# Reading the interface of a minibinder and a fungal BTB domain

How does a small protein hold on to a surface where oily side chains lie among charged ones, and where backbone groups also need hydrogen-bond partners? That is the problem posed by this site on the BTB/POZ domain from Ceratobasidium sp. AG-Ba. The structures and the effects on binding described here all come from computation, not experiment.

The target sequence: MQSSSTPAPDAKASSSEDKSSSEFNADNEHKVHFYNDGNIVLNLQGRLFRVHKSVLSLHSRVFSDMFSLALPPSDAEDADEVQLHDDALKFARVLDALYKGM

The starting minibinder, 89 residues long: DNNSNYGYAMIRLVYPDGTKEYVPVIAKTERELTEKSIRRAKRLLREKPAIEALVYTRWKGRLEPIALLKKGGEPEPPSVIQDIYERLN

Here is the predicted structure of the unmutated complex.
């Protein structure tokens, strides 16, 4: 039975999580791919990137289709976020490649 | 539960000649939106000569690509990583 006063050693299995955490800040924003001039937020299971629609559209048919179509307006708000199912660390490596080639 | 509770989906059909057709879907719950849009996309692929359907939704300000269906294949969530790799190669 564990108590909250002892469990610092439970983090031993989270050394890979520590690598994952080191790329994201306390607000779950990626430390590199969160640009001030970004115009779209990507949410991968709570991990956030803020990037550029034009870059994504050049290299992805999925993003190109989503951003080129007007969906009917809702009462509340325009979409500023895309929910994705991909792994956030793998996606960060993809963004590394896309932004390096710029 | 009536204010801003509609969700919207779009089914983008691609035909062998590269032309595209867009079919909207609406629903009042996120589950209904997902189920209805995928069911309709499957029907459209059976009834039309389209080779591919991409289904994406907008729910309360969030976009989500929820399925990529190819004629004769099973629907699965689209992977943007895989999509980008296909474009790069």
């Amino acid at each position: 039975m564990q108590s909250s006063s002892t469990p610092a050693p439970d983090a031993k299995a989270s050394s890979s999580e520590d690598k994952s955490s080191s790329e994201f800040n306390a607000d779950n924003e990626h430390k590199v791919h969160f640009y001030n001039d970004g115009n779209i937020v990507l949410n991968l299971q709570g991990r956030l990137f803020r990037v550029h629609k034009s870059v994504l559209s050049l290299h992805s048919r999925v993003f190109s289709d989503m951003f080129s179509l007007a969906l009917p307006p809702s009462d509340a708000e325009d979409a500023d976020e895309v929910q994705l199912h991909d792994d956030a660390l793998k996606f960060a490596r993809v963004l590394d490649a896309l932004y390096k080639g710029m | 539960d009536n204010n801003s509770n509609y969700g919207y989906a779009m089914i983008r059909l691609v035909y062998p000649d590269g032309t595209k057709e867009y079919v909207p879907v609406i629903a009042k719950t996120e589950r209904e939106l997902t189920e209805k849009s995928i069911r309709r996309a499957k029907r459209l692929l059976r009834e039309k000569p389209a080779i591919e359907a991409l289904v994406y939704t907008r729910w309360k300000g969030r976009l989500e690509p929820i399925a990529l269906l190819k004629k004769g294949g099973e629907p699965e969530p689209p992977s943007v990583i895989q999509d980008i790799y296909e474009r790069l190669n």

The binder meets the target with a sheet and its second helix. Each step makes one swap in the binder and compares the variant with the running best, which is initially the starting design.

## The face of the binder's sheet

Q: Would p.Arg58Trp be a predicted gain or loss for binding to the target?

A: A loss, so the swap is discarded. Arg58, on the binder's third strand, rests against target Leu71 and hydrogen-bonds to the backbone of target Pro72. Tryptophan keeps Leu71 and reaches the target's Ala76 and Glu77, but gives up the hydrogen bond. The added surface apparently cannot replace that bond or the positive charge beside an acidic target loop.

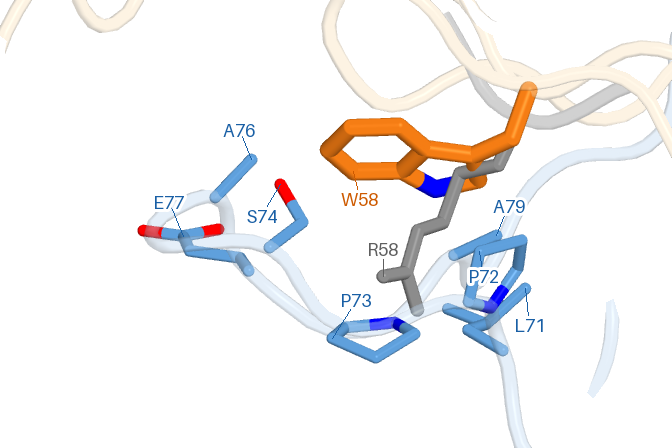
The p.Arg58Trp swap near target Leu71, Pro72, Ala76 and Glu77, with the old side chain gray, the new one orange and target residues blue. Only one of the repeated predictions is pictured each time, with dashes for its possible hydrogen bonds; the text counts only contacts that most of the models share.

Q: Going by the prediction, would you keep the p.Tyr22Lys variant or drop it?

A: Either way; modelled binding hardly shifts, and ties leave the running best unchanged. Tyr22, on the binder's second strand, lies against target Leu69, and so does lysine. Its hydrocarbon stem seems an adequate substitute for the ring.

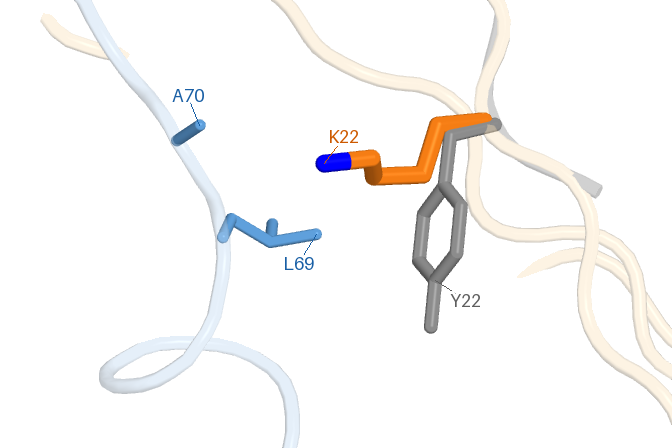
The p.Tyr22Lys swap beside target Leu69 and Ala70.

Q: Good or bad for predicted binding: p.Pro65Asn?

A: Bad, and proline stays. On the binder's fourth strand, Pro65 nestles among the target's Val62, Met66 and Leu84. Asparagine only grazes them. A polar amide is probably a poor replacement for a compact, nonpolar ring in such oily surroundings.

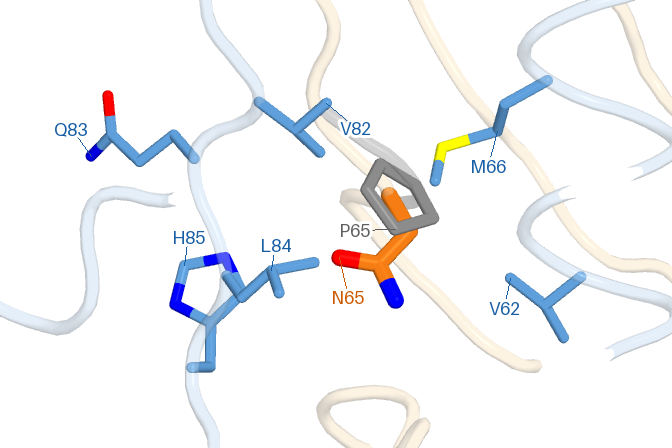
The p.Pro65Asn swap among target Val62, Met66 and Leu84.

Q: In terms of predicted binding, is p.Tyr56Val an improvement or a regression over the running best?

A: Neither; it performs on par and is not adopted. Tyr56, on the binder's third strand, covers target Met66, Leu69 and Leu71. Valine retains Met66 and Leu69, while binder Met10 also picks up Leu69. A smaller hydrophobic group appears sufficient in this setting.

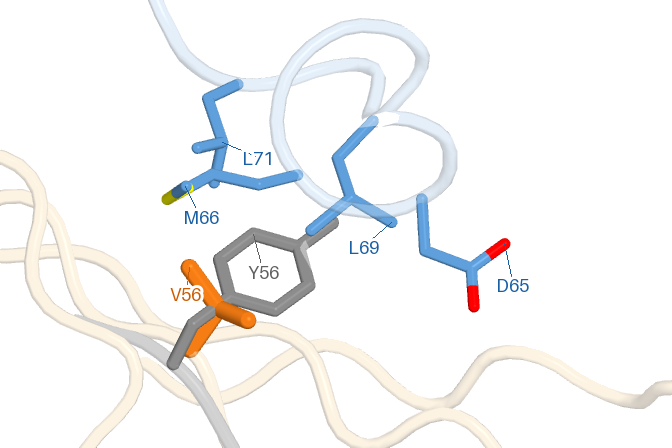
The p.Tyr56Val swap with target Asp65, Met66, Leu69 and Leu71.

## The second helix and the third strand

Q: True or false: compared with the running best, p.Asp83Val changes predicted binding very little.

A: False; it deteriorates, and aspartate is retained. Asp83, in the binder's second helix, hydrogen-bonds to target Ser60 and to the backbone of target Arg61 and Val62. Valine still touches Val62 but has no side-chain atom able to accept a hydrogen bond. The likely cost is leaving those target groups without their partner.

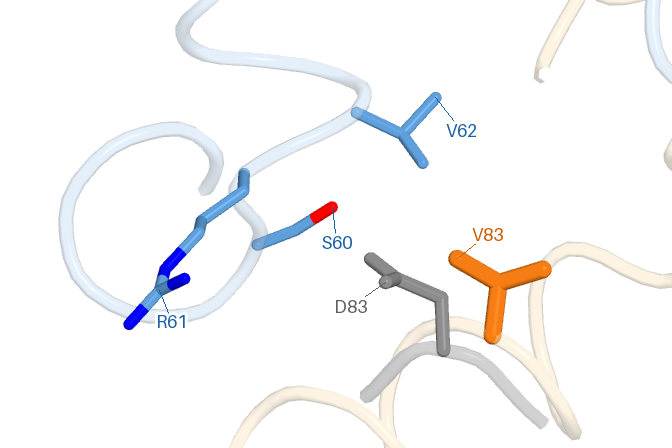
The p.Asp83Val swap facing target Ser60, Arg61 and Val62.

Q: Would p.Leu54Tyr be a gain or a loss for modelled binding?

A: A gain, and this variant becomes the running best. Leu54, on the binder's third strand, leans on target Asp65, whereas tyrosine finds no consistent target partner. Nearby, binder Tyr56 gains a hydrogen bond to Asp65 and binder Arg12 settles against target Arg61, while several contacts with target Leu69 and Leu71 fade. The benefit may come through these neighbors, since the new ring's own contacts do not explain it.

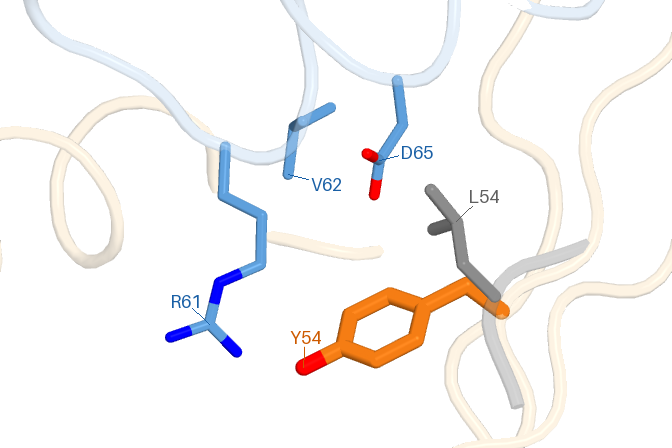
The p.Leu54Tyr swap near target Arg61, Val62 and Asp65.

Q: On predicted binding, would you keep the p.Val80Arg variant or drop it?

A: Drop it; binding is expected to suffer greatly. Val80, in the binder's second helix, sits among target Val62, Phe63, Leu84 and Phe91, and its backbone hydrogen-bonds to target Asp86. With arginine, no reliable placement of the binder emerges, so the new contacts are unknown. A long, charged side chain presumably cannot be accommodated in this hydrophobic pocket.

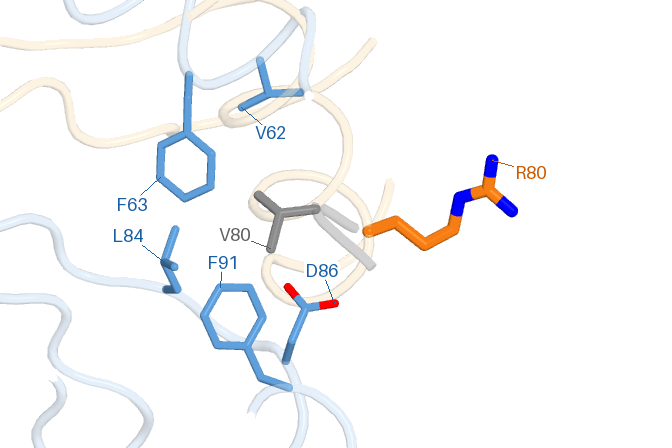
The p.Val80Arg variant laid onto the earlier design's pose, with target Val62, Phe63, Leu84, Asp86 and Phe91.

Q: Good or bad for computed binding: p.Tyr85Met?

A: Neither good nor bad, so tyrosine remains. Both side chains reach from the binder's second helix to target Val94. Some nonpolar surface seems to be enough there, whether or not it is aromatic.

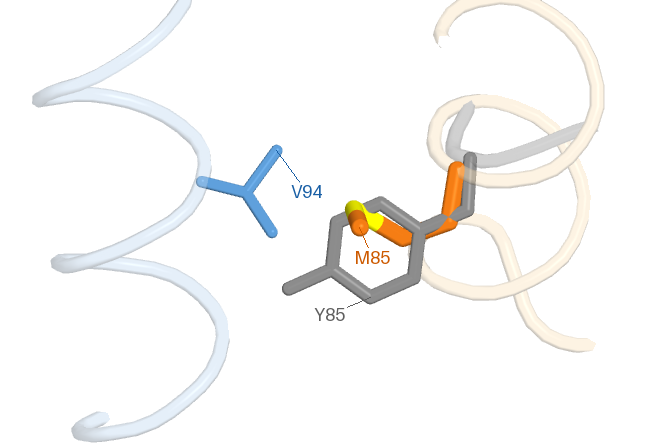
The p.Tyr85Met swap next to target Val94.

Q: Is the p.Arg58Glu variant a predicted improvement or regression in binding over the running best?

A: A regression, and it is set aside. Binder Arg58 now only brushes the target's Ala70, Pro72, Asp75 and Ala76, and glutamate merely skims target Leu71 and Ala79. Such faint contacts explain little, but this target loop is rich in acidic residues. Both tryptophan and glutamate remove the positive charge, which suggests that longer-range attraction matters.

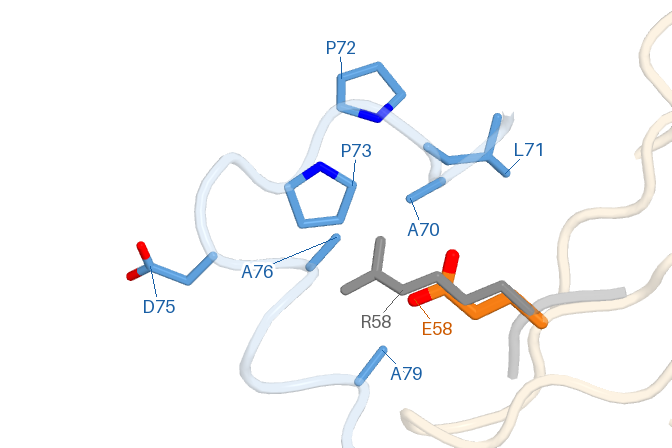
The p.Arg58Glu swap with target Ala70, Leu71, Pro72, Asp75, Ala76 and Ala79.

## A loop, the second helix and the first strand

Q: True or false: compared with the running best, p.Pro78Val changes modelled binding very little.

A: False; it improves, and the swap joins Tyr54 in the running best. Pro78, in the loop before the binder's second helix, is hardly in contact with target Asp86. Valine instead meets target Val62, as binder Tyr54 now does too, and binder Arg58 and Leu63 gain contact with target Leu69. Fuller nonpolar cover of Val62 is a plausible reason, perhaps helped by a backbone freed from proline's ring.

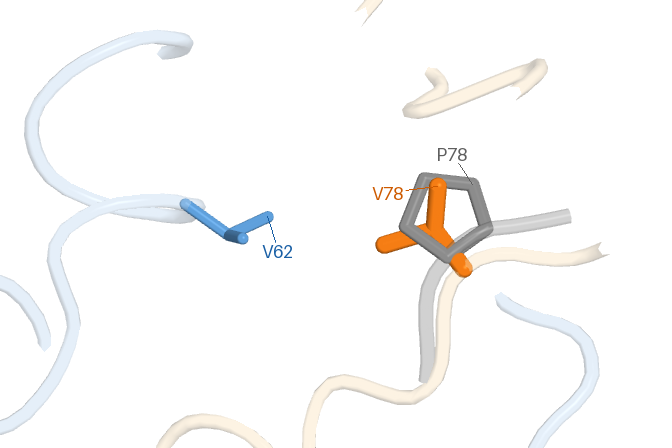
The p.Pro78Val swap beside target Val62.

Q: Would p.Ile81Met be a gain or a loss for predicted binding?

A: A loss, so isoleucine stays. From the binder's second helix, both residues contact target Asp86, Lys90, Phe91 and Val94, and both make a backbone hydrogen bond to Asp86. These unchanged partners do not account for the result. Possibly the stiffer, branched isoleucine fills the space at less cost than a flexible methionine.

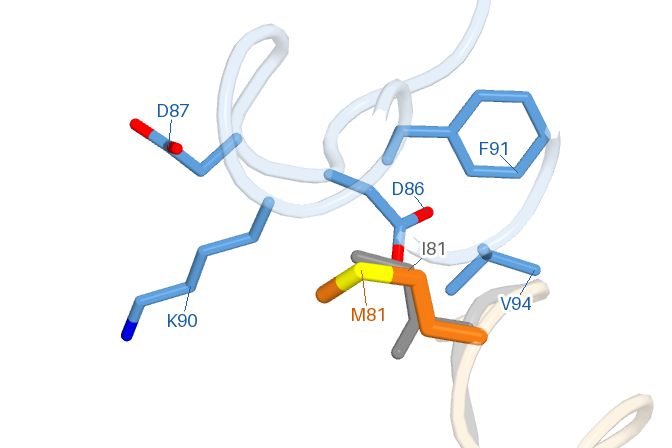
The p.Ile81Met swap among target Asp86, Lys90, Phe91 and Val94.

Q: Judging by the computation, would you keep the p.Tyr8Val variant or drop it?

A: Either way; expected binding stays level, and the running best stands. Tyr8, on the binder's first strand, lies against target Leu71, while the shorter valine just grazes target Leu69. The ring's contact with this loop evidently adds little.

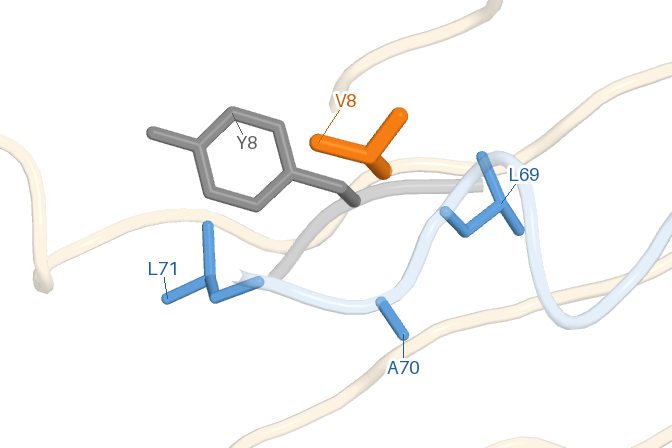
The p.Tyr8Val swap near target Leu69, Ala70 and Leu71.

## Around the target's Val62

Q: Good or bad for modelled binding: p.Asp83Tyr?

A: Very bad, and the swap is rejected. Like valine earlier, tyrosine touches target Val62 but loses the hydrogen bonds that binder Asp83 makes to target Ser60 and the backbone of Arg61 and Val62. Binder Tyr54 also comes away from Val62. Both replacements point to a need for a small hydrogen-bond acceptor, and the ring's bulk may add to the damage.

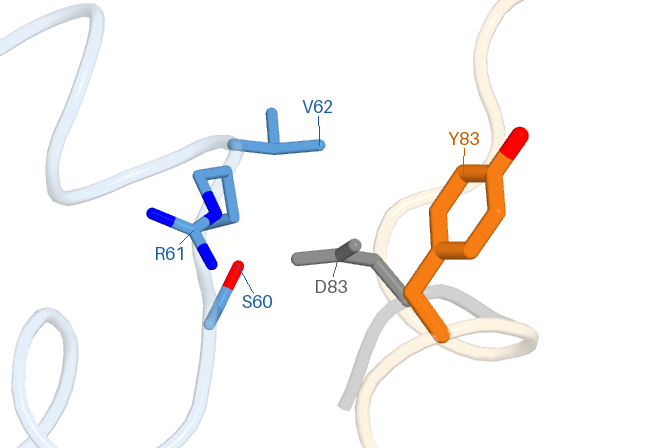
The p.Asp83Tyr swap facing target Ser60, Arg61 and Val62.

Q: In terms of predicted binding, is p.Pro65Leu an improvement or a regression over the running best?

A: A large regression, so proline is kept. Leucine holds on to target Val62 but loses target Met66 and Leu84, and binder Tyr54 and Val78 both part from Val62. Since polar asparagine and oily leucine each fare worse, hydrophobicity alone cannot be the requirement. Proline's compact shape and restrained backbone probably matter.

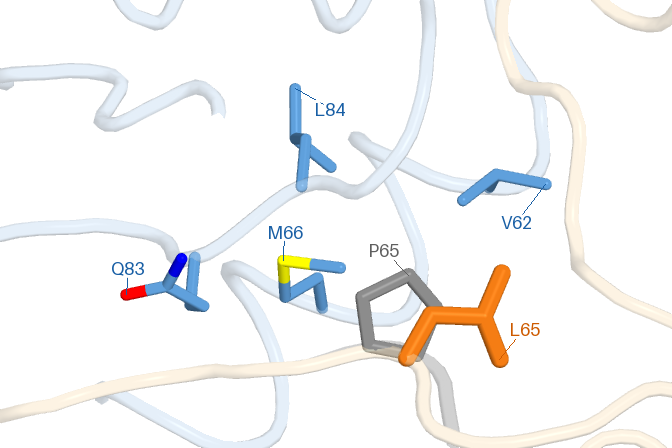
The p.Pro65Leu swap with target Val62, Met66, Gln83 and Leu84.

## Strands and a connecting loop

Q: True or false: compared with the running best, p.Thr57Leu changes predicted binding very little.

A: True, and it is not carried forward. Thr57, on the binder's third strand, makes only glancing contact with target Leu69, and leucine has no lasting contact at all. Extra hydrophobic surface is unlikely to help where it does not meet the target.

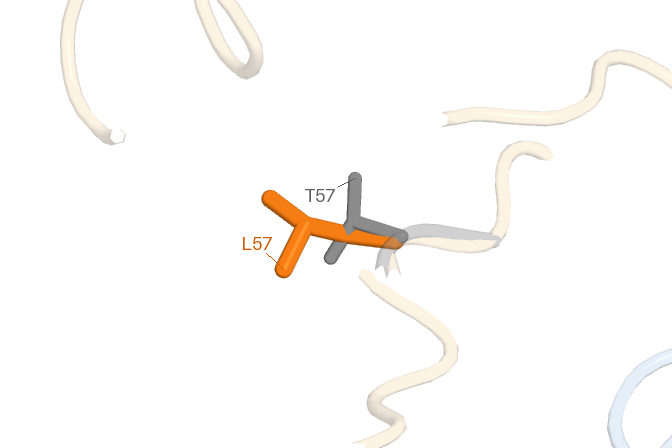
The p.Thr57Leu swap, with no target residue close enough to be drawn.

Q: Would p.Lys20Glu be a gain or a loss for computed binding?

A: Neither one, so lysine remains. Lys20, on the binder's second strand, sits close to the like-charged target Arg61, and glutamate turns that pairing into a salt bridge. Why no benefit? Water may screen these charges, and binder Arg58 also loses contact with target Leu69, which could offset a small gain.

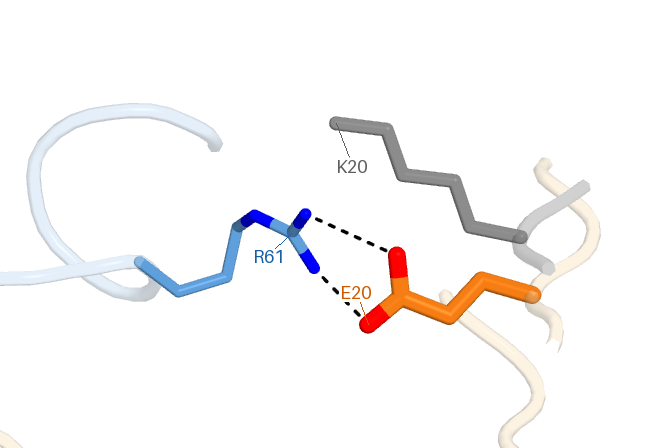
The p.Lys20Glu swap opposite target Arg61.

Q: On the modelled result, would you keep the p.Gly61Lys variant or drop it?

A: Either way; predicted binding doesn't shift, and glycine stays. This residue, in the loop before the binder's fourth strand, makes a backbone-to-backbone hydrogen bond with target Glu81. Lysine preserves it and adds contact with target Asp80, though no salt bridge. The position seems to contribute mainly through its backbone.

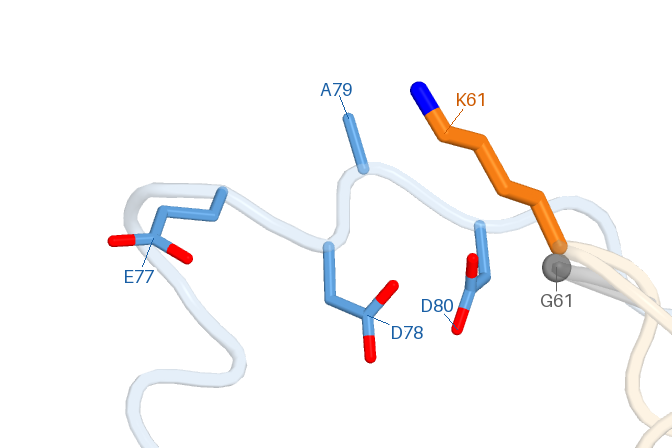
The p.Gly61Lys swap near target Glu77, Asp78, Ala79 and Asp80.

Q: Good or bad for predicted binding: p.Leu63Ile?

A: Neither good nor bad, and leucine is retained. On the binder's fourth strand, both pair with the backbone of target Glu81 and Gln83 and lie against target Met66 and Val82. Isoleucine trades the target's Phe67 and Leu69 for its Asp80. With the strand pairing intact, a different hydrophobic shape appears acceptable.

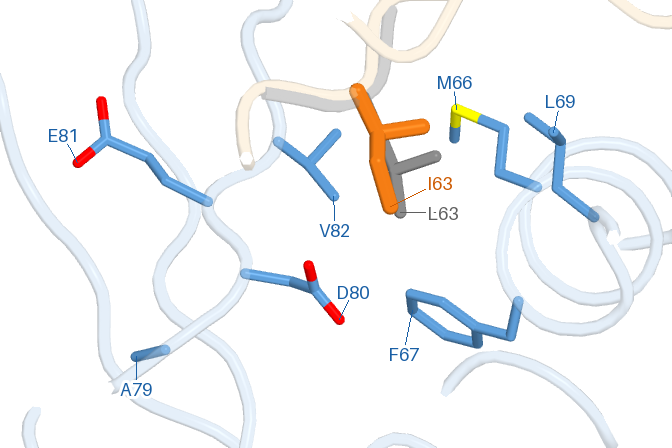
The p.Leu63Ile swap with target Met66, Phe67, Leu69, Asp80, Glu81 and Val82.

Q: For expected binding, is p.Tyr22Arg an improvement or a regression over the running best?

A: Neither; it comes out on par and is left aside. Binder Tyr22 now rests against target Asp65 and hydrogen-bonds to it. Arginine only brushes the target's Asp65 and Ser68, forming no salt bridge. Together with the lysine variant, this suggests that the position carries little of the interface.

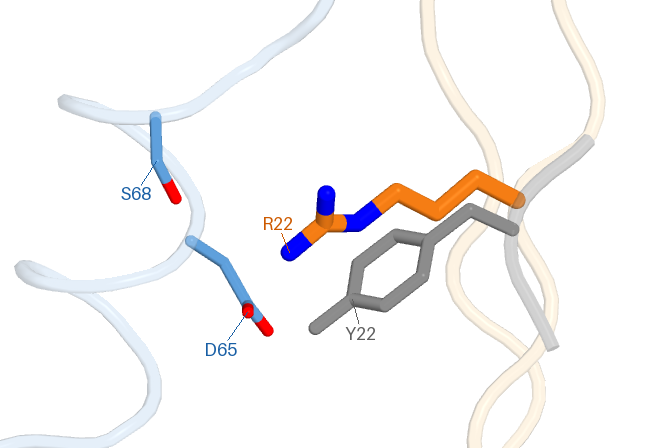
The p.Tyr22Arg swap beside target Asp65 and Ser68.

## What this target wants from a binder

The best design overall carries p.Leu54Tyr and p.Pro78Val. It is predicted to bind far better than the starting design, and its interface is modelled with confidence.

Its sequence: DNNSNYGYAMIRLVYPDGTKEYVPVIAKTERELTEKSIRRAKRLLREKPAIEAYVYTRWKGRLEPIALLKKGGEPEPVSVIQDIYERLN

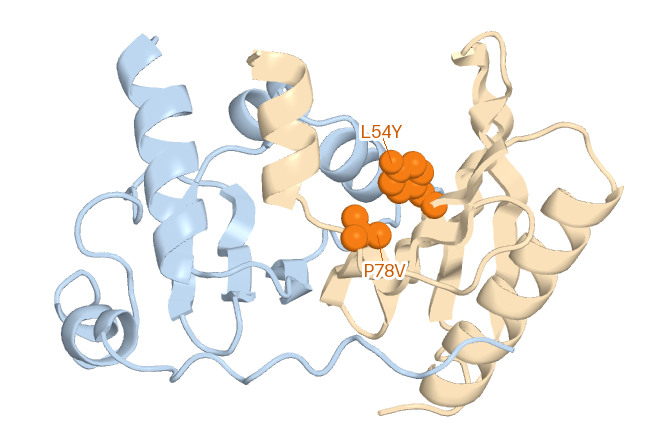
The whole final complex, with the target pale blue, the binder pale orange and the side chains that differ from the start as orange spheres.

The predictions favor compact, closely fitting nonpolar residues at the center. Binder Val80 occupies the pocket lined by target Phe63, Leu84 and Phe91, binder Ile81 lies against target Phe91 and Val94, and binder Pro65 fits among target Val62, Met66 and Leu84. Tyrosine at binder position 54 and valine at 78 are also favored, and both end up touching target Val62.

Among polar features, the predictions favor a small acceptor, aspartate, at binder position 83, facing target Ser60 and the adjoining backbone. They also prefer arginine at binder position 58, near the target's acidic loop. Backbone pairing between the binder's fourth strand and target Glu81 and Gln83 persists in the final design, though no swap tests its worth directly.

Binder positions 8, 20, 22, 56, 57, 61, 63 and 85 tolerate the replacements tried, and even a new salt bridge at 20 brings no predicted gain. What the predictions argue against is putting a bulky charge at binder position 80, removing the hydrogen bonds at 83 or the positive charge at 58, and assuming that another hydrophobic residue can stand in for the binder's Pro65 or Ile81.